# Mutations at a nanobody interface with a HicB family protein

## The starting design

The target is a HicB family protein from Solidesulfovibrio magneticus, and the binder is a 121-residue nanobody. All structures and binding outcomes here come from prediction, and none is measured experimentally.

Target sequence: MKYKDFIGEFEYDAEAKFFHGRVVNIRDTVTFEGASASELEQALTDSVEDYLEFCRDLGREPDKPFSGKFN

Starting design: QVQLQESGGGLVQAGGSLRLSCAASGTIDSNDPMGWYRQAPGKEREFVAAINSKYGGLYADSVKGRFTISRDNAKNTVYLQMNSLKPEDTAVYYCAVWDSRRPDYYVPAYWGQGTQVTVSS

Co-folded model of the target and the binder:
């Protein structure tokens, strides 16, 4: 799933009983979580916007998303 | 007020690793970002990494891929895992906390005393 060129990947966490996601095409850390596909899409959107705001608030440039991904 | 105490600094060979910790005492909002700056002799204090309570961390370009910031909100503690250390990472590392309630919080509100990290070749 994708928002503003940020690519999100997610896995089910059976212990916590929900999905954990991360943005995979930047070197900074952006995570998200949700219980359904629609919740994950909204959570990705919210987390990317929070990250961009965090960068602005600290006077830092956000990472530019790559077409591939970082591990 | 908030008091910050760093620990985990020391002397390490190039290519080695250190883990810094910073415990905050006093009243800290779980939404307040925490992070690290460093200052080498004769240089300005520079940003290293910061983490907010929710979504993760951001890093200076010089440390991306080598340093990882993490946070334990229950302990009001921020960590900096430093891997693949280089001599140019030698500096005093300062813990910092931003006050997220201020409308203009792009500079930290609170600072630690600093911990020395020395990377020898």
């Amino acid at each position: 799933m994708k928002y503003k060129d940020f690519i999100g990947e997610f896995e089910y966490d059976a212990e916590a009983k929900f999905f954990h996601g991360r943005v995979v095409n930047i070197r900074d850390t952006v995570t998200f979580e949700g219980a359904s596909a629609s919740e994950l899409e909204q959570a990705l959107t919210d987390s990317v916007e929070d990250y961009l705001e965090f960068c602005r608030d600290l006077g830092r440039e956000p990472d530019k998303p790559f077409s591939g991904k970082f591990n | 007020q908030v008091q910050l105490q760093e620990s985990g600094g020391g002397l390490v060979q190039a290519g080695g690793s250190l883990r810094l910790s910073c415990a905050a005492s006093g009243t800290i909002d779980s939404n307040d970002p925490m992070g690290w700056y460093r200052q080498a002799p004769g240089k300005e204090r520079e940003f290293v990494a910061a983490i907010n309570s929710k979504y993760g961390g951001l890093y200076a370009d010089s440390v991306k891929g080598r340093f990882t910031i993490s946070r334990d909100n229950a302990k009001n503690t921020v960590y900096l895992q430093m891997n693949s250390l280089k001599p140019e990472d030698t500096a005093v590392y300062y813990c910092a906390v931003w006050d997220s309630r201020r409308p203009d919080y792009y500079v930290p509100a609170y600072w630690g005393q600093g911990t020395q990290v020395t990377v020898s070749s």

Residues are numbered sequentially along each chain, not by an antibody scheme. The binder covers a target helix, a strand and nearby loops. Its P33 in CDR1 and N52 in CDR2 rest on the helix at target F54, while its L58 lies among target Y51, F54 and C55. Binder Y55 and G57 hydrogen-bond through their backbones to the strand at target T31 and T29. From CDR3, W98 and Y106 meet target L58, and Y105 meets target D57. Framework K64 forms salt bridges with target D28 and D63.

All mutations are in the binder. Each design is built on and compared with the current lead, initially the starting design.

## CDR2 and the tip of CDR3

The K54D and Y55R design shows reduced predicted binding and is dropped. In the lead, binder K54 grazes target T31, while Y55 hydrogen-bonds to it and leans on target D50. The variant has no reliable pose, so neither mutation can be singled out.

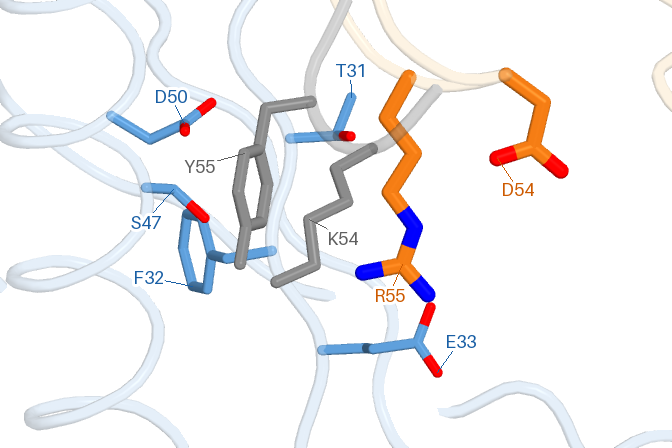
K54D and Y55R overlaid on the earlier pose near target T31 and D50, with old side chains gray, new ones orange and target residues blue. These views use one predicted model apiece and draw its polar contacts as dashes; a bond that most other predictions lack is treated as absent in the text.

N52Q with Y59L is predicted to give a worse binder and is not kept. Binder N52 normally touches target F54, and Y59 lies against target D28 with a backbone hydrogen bond. Either site could be responsible, since the variant cannot be placed with confidence.

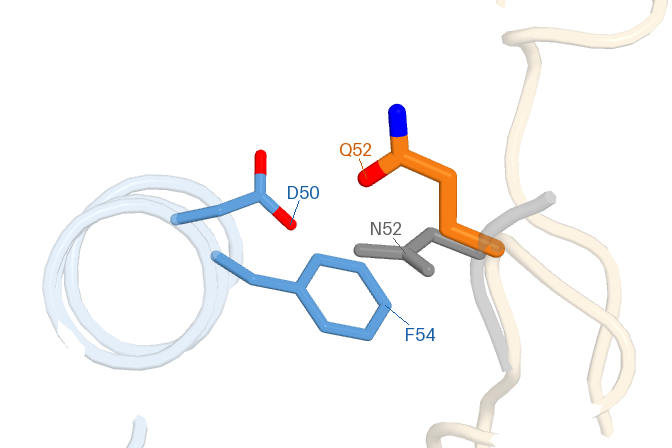
N52Q overlaid on the earlier pose beside target D50 and F54.

With Y55G, predicted binding improves, and this design becomes the current lead. Glycine gives up the hydrogen bonds to target T31 and the contact with D50, and only brushes target T29. Those losses do not explain a gain, but removing the ring may let CDR2 settle differently: binder N52 now hydrogen-bonds to target D50, and K54 lies against it.

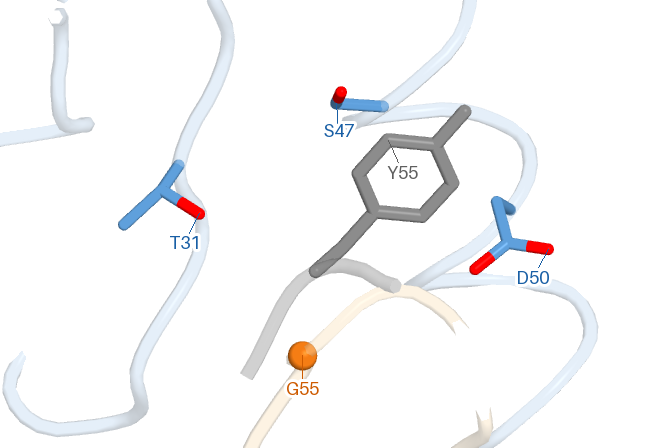
Y55G near target T31, S47 and D50.

The modelled interaction of the P103R design loses much of its strength, and the lead stands. Binder P103 has no consistent target contact, and the variant has no dependable pose, so contacts offer no explanation.

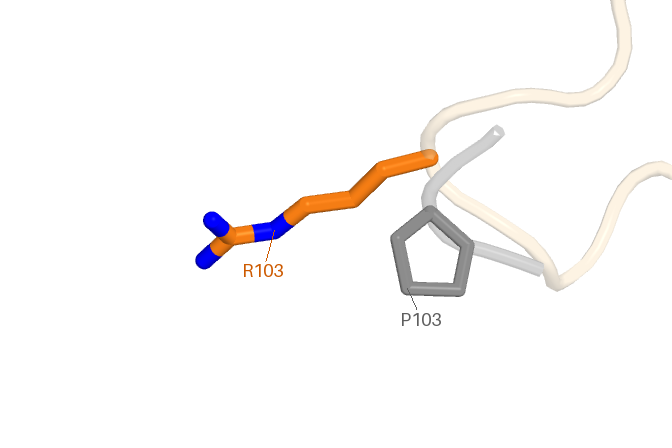
P103R overlaid on the earlier pose, with no target residue close enough to draw.

## CDR2 against the helix and strand

N52D together with L58D hurts predicted binding badly and is rejected. No convincing pose emerges. The pair would put one carboxylate beside target D50 and another in the hydrophobic patch of target Y51, F54 and C55. Charge repulsion and the cost of burying a charge are both plausible causes.

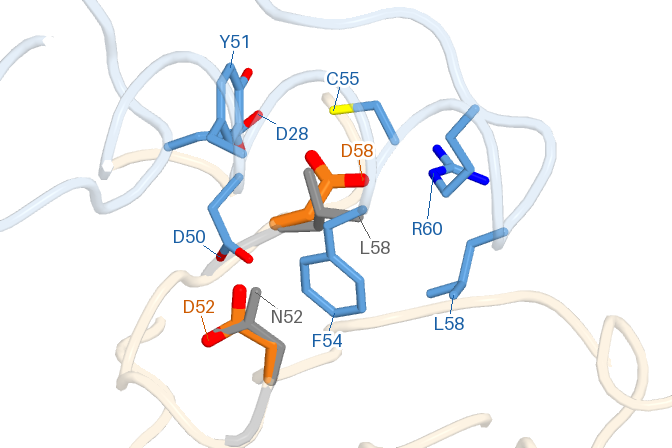
L58D and N52D overlaid on the earlier pose among target D50, Y51, F54 and C55.

With N52G and K54V present, the binder's hold is expected to loosen greatly, so neither is kept. Both original side chains contact target D50, and N52 also touches target F54. The variant's position is uncertain, but losing these polar partners for an acidic residue may contribute.

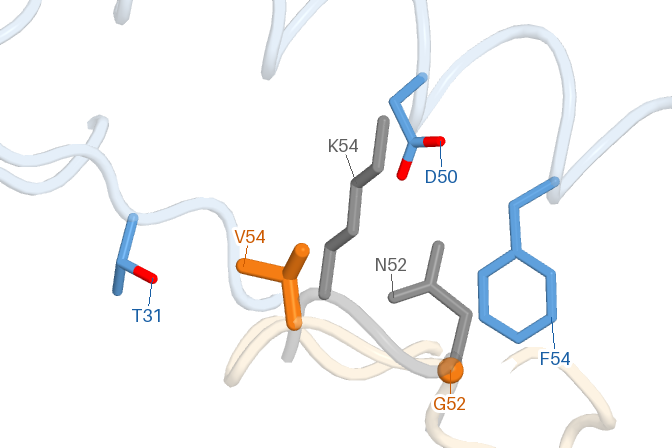
K54V and N52G overlaid on the earlier pose near target T31, D50 and F54.

The G55A and G57I design shows sharply reduced predicted binding and is discarded. Binder G55 only skims target T29, whereas G57 pairs with its backbone. A branched side chain might disturb that pairing, although there is no trustworthy pose to confirm it.

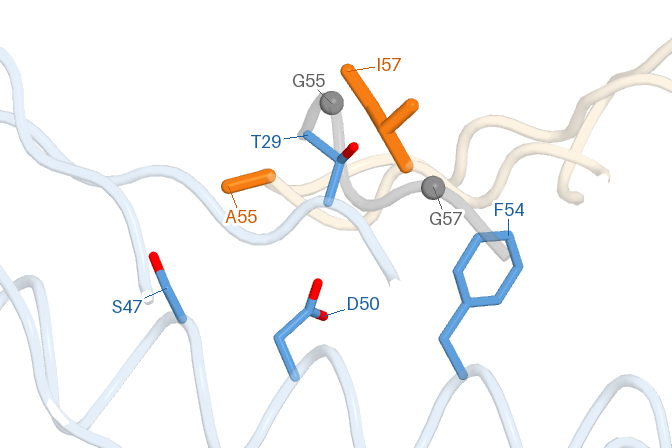
G57I and G55A near target T29, D50 and F54.

G56D with G57F is predicted to make a much worse binder, again with no settled pose, and is dropped. Binder G56 lightly touches target T29 and F54. Aspartate would bring charge near the aromatic patch, and phenylalanine would add bulk at the strand pairing, but their effects cannot be separated.

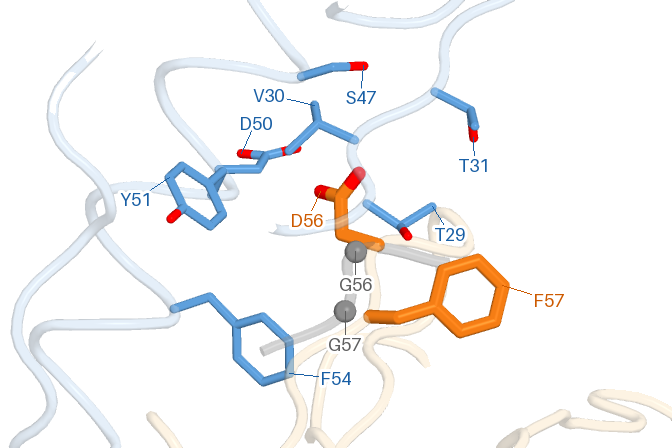
G57F and G56D between target T29 and T31 and target D50, Y51 and F54.

For N52Y with G57N, predicted binding deteriorates steeply, and the lead is unchanged. The mutations enlarge the binder residues that hydrogen-bond to target D50 and T29. Crowding is possible, though the variant's placement is too uncertain to show it.

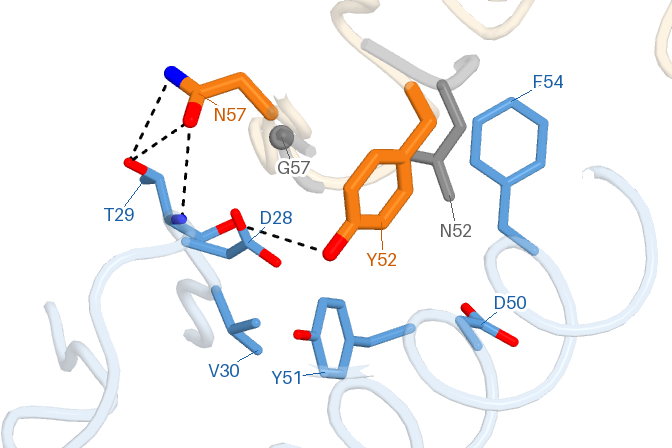
N52Y and G57N near target T29, D50 and F54.

The computed interaction of the N52L and Y105D design weakens, and it is set aside without a reliable pose. Leucine cannot form the side-chain hydrogen bond that binder N52 makes with target D50. Aspartate at 105 would replace a ring resting on target D57 with a like charge.

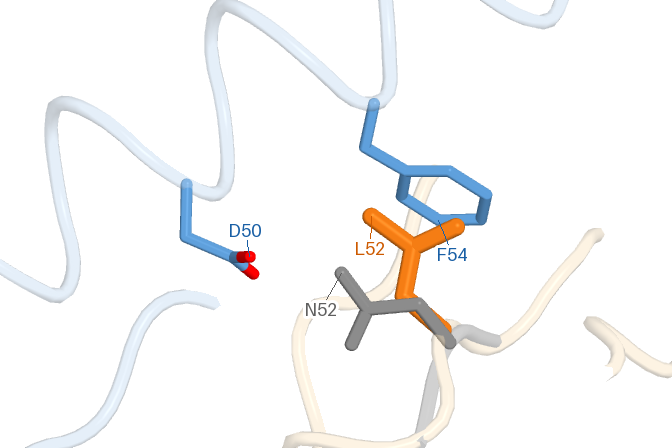
N52L overlaid on the earlier pose beside target D50 and F54.

L58Y hurts predicted binding severely and is rejected. The binder's leucine fits against target Y51, F54 and C55, while the tyrosine variant finds no stable placement. This single mutation suggests that the patch cannot accommodate a large ring with a polar tip.

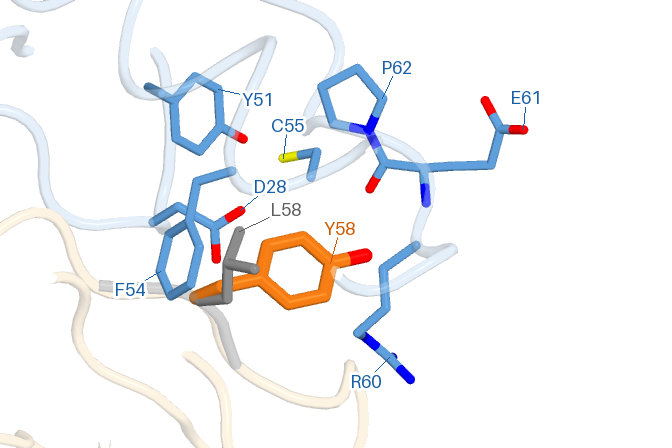
L58Y overlaid on the earlier pose near target Y51, F54, C55 and R60.

## Binder positions 55 and 56

With G55Q and G56V in place, the binder's hold is expected to tighten, and the design becomes the current lead. Binder Q55 grazes target T29 just as glycine does. V56, however, sits against target Y51 and F54, which its predecessor scarcely reaches. This hydrophobic contact is the likelier source of the gain, though the mutations are not tested separately.

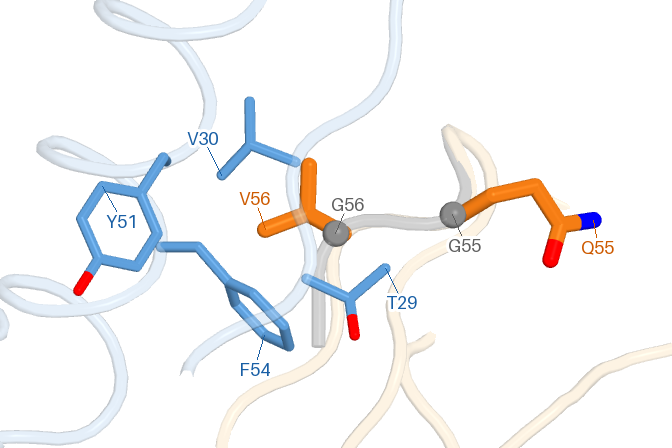
G56V and G55Q near target T29, V30, Y51 and F54.

The V56I design shows improved predicted binding and takes over as lead. Isoleucine keeps the contacts with target Y51 and F54 and extends to target D50. Its extra carbon probably fills the space beside the helix more completely.

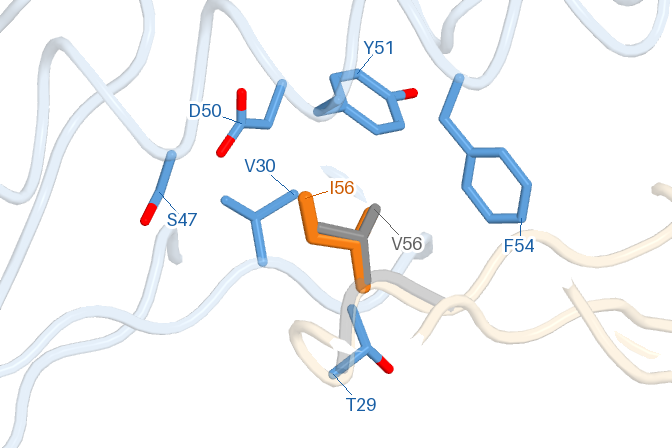
V56I among target T29, V30, D50, Y51 and F54.

## CDR2 and CDR3 around the helix end

N52L with Y106R is predicted to be about neutral and is not carried forward. Binder L52 still touches target F54, and R106 still touches target L58. Elsewhere, binder Q55 gains backbone hydrogen bonds to target T31 and A50 meets target F54, while K54 loses its salt bridge to target D50. These shifts may cancel. Asparagine at 52 is evidently dispensable in this design.

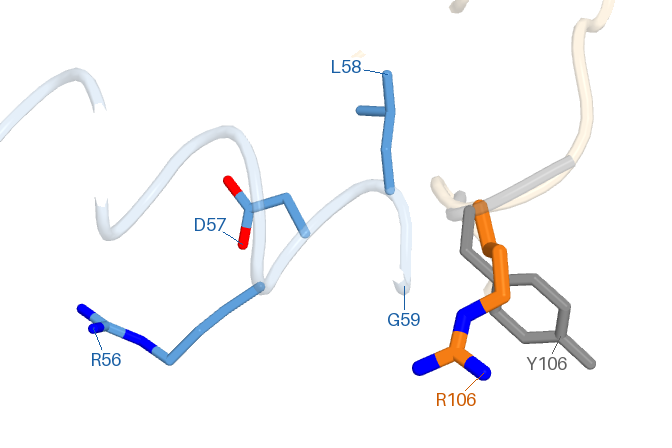
Y106R beside target R56, D57, L58 and G59.

For A50W with Y105F, predicted binding falls far below that of the current lead, which is retained. Binder W50 presses on target F54 and L58, which alanine only brushes, and Y59 gains a backbone hydrogen bond to target R60. F105 stays against target D57 but lacks the hydroxyl that bonds to it. The lost bond or strain from the tryptophan could be responsible.

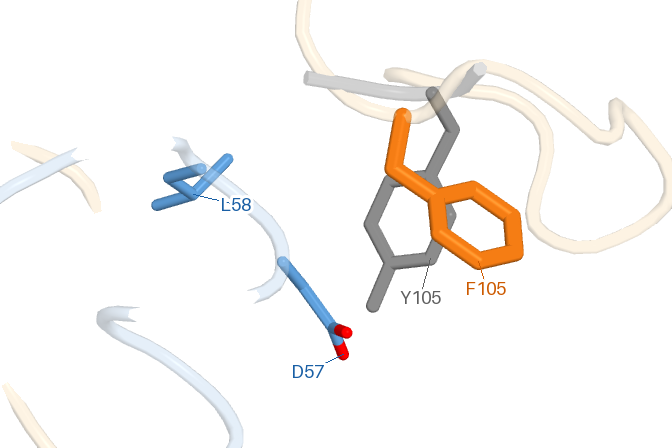
Y105F next to target D57 and L58.

The modelled interaction of the G57Q design loses strength, so glycine stays. Glutamine preserves the backbone hydrogen bond to target T29 and adds contact there, but binder Y59 no longer rests against target D28. A side chain at 57 may therefore shift the neighbouring part of CDR2.

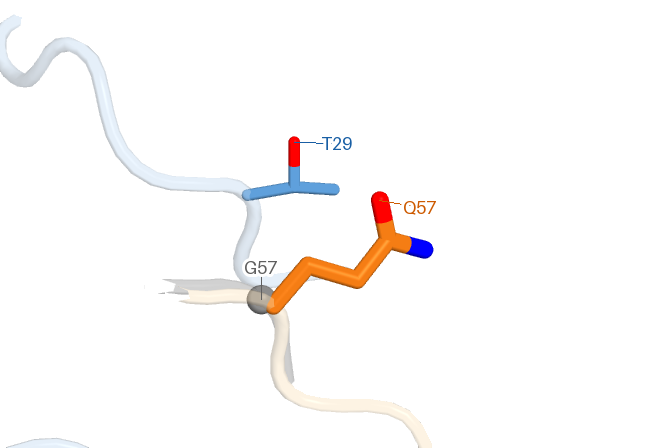
G57Q beside target T29.

L58V together with P103R helps predicted binding, and both enter the lead. Binder V58 keeps target Y51, F54 and C55, gives up target D28 and reaches target L58. Binder A50 now lies against target F54 and L58, and Y105 gains target F54 while losing a hydrogen bond to target D57. R103 merely skims target D57. The smaller valine may allow closer seating, and P103R alone is strongly unfavorable in an earlier lead, but no design isolates L58V.

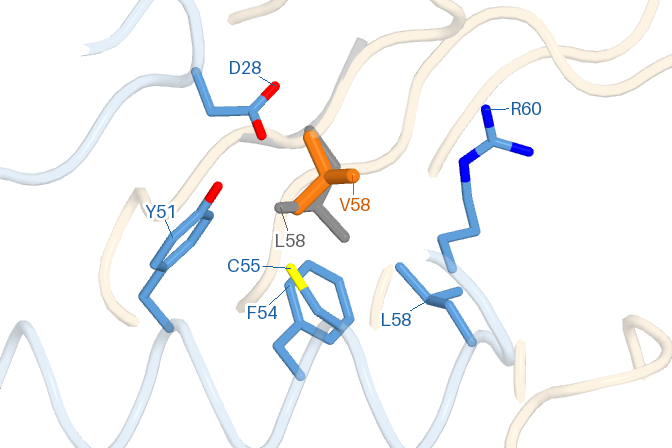
L58V among target D28, Y51, F54, C55 and L58.

With A50F and K54G present, the binder's hold is expected to loosen greatly, and the design is dropped. Phenylalanine adds bulk where binder A50 already meets target F54 and L58, and glycine removes the salt bridge from K54 to target D50. Without a credible pose, either could be the cause.

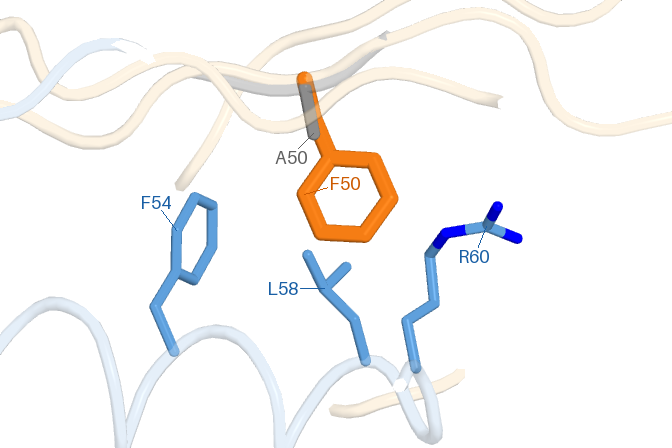
A50F overlaid on the earlier pose near target F54, L58 and R60.

## The complex as a whole

The best design carries Y55Q, G56I, L58V and P103R relative to the start. It is predicted to bind far better than the starting design, and its interface is modelled with confidence.

Final design: QVQLQESGGGLVQAGGSLRLSCAASGTIDSNDPMGWYRQAPGKEREFVAAINSKQIGVYADSVKGRFTISRDNAKNTVYLQMNSLKPEDTAVYYCAVWDSRRRDYYVPAYWGQGTQVTVSS

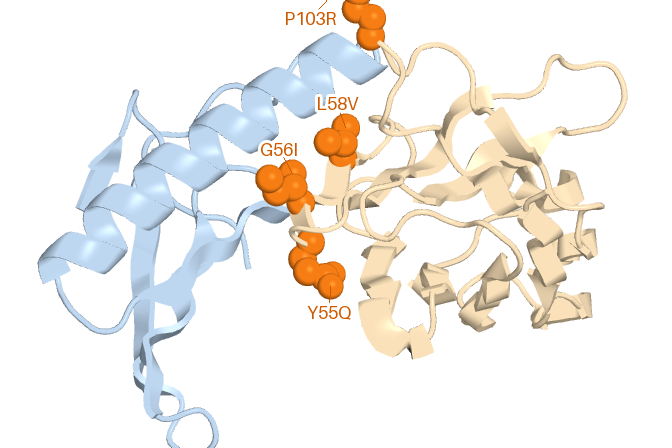
The final complex, with the target pale blue, the binder pale orange and side chains that differ from the start shown as orange spheres.

## What the target wants from a binder

The predictions favor moderately sized aliphatic side chains on the helix face around target Y51 and F54: isoleucine at binder position 56 and valine or leucine at 58. Binder P33, A50 and N52 surround target F54, while W98 and Y105 cover target L58 and D57. Tyrosine at 58 is strongly disfavored, as are the paired mutations that include an aromatic at 50 or aspartate at 56 or 58.

Along the strand, the predictions favor glycine at binder position 57, paired with the backbone of target T29, and Y59 against target D28. Every design with a side chain at 57 fares worse, even when the backbone bond survives. Position 55 needs little contact, and glycine or glutamine serves in successful designs.

At the acidic rim, the best design pairs binder K54 with target D50 and K64 with target D63, and every design that adds an aspartate is predicted to bind worse. Arginine at 103 has no demonstrated benefit of its own. Overall, the predictions favor filling the space beside the helix without crowding it or disturbing the strand pairing.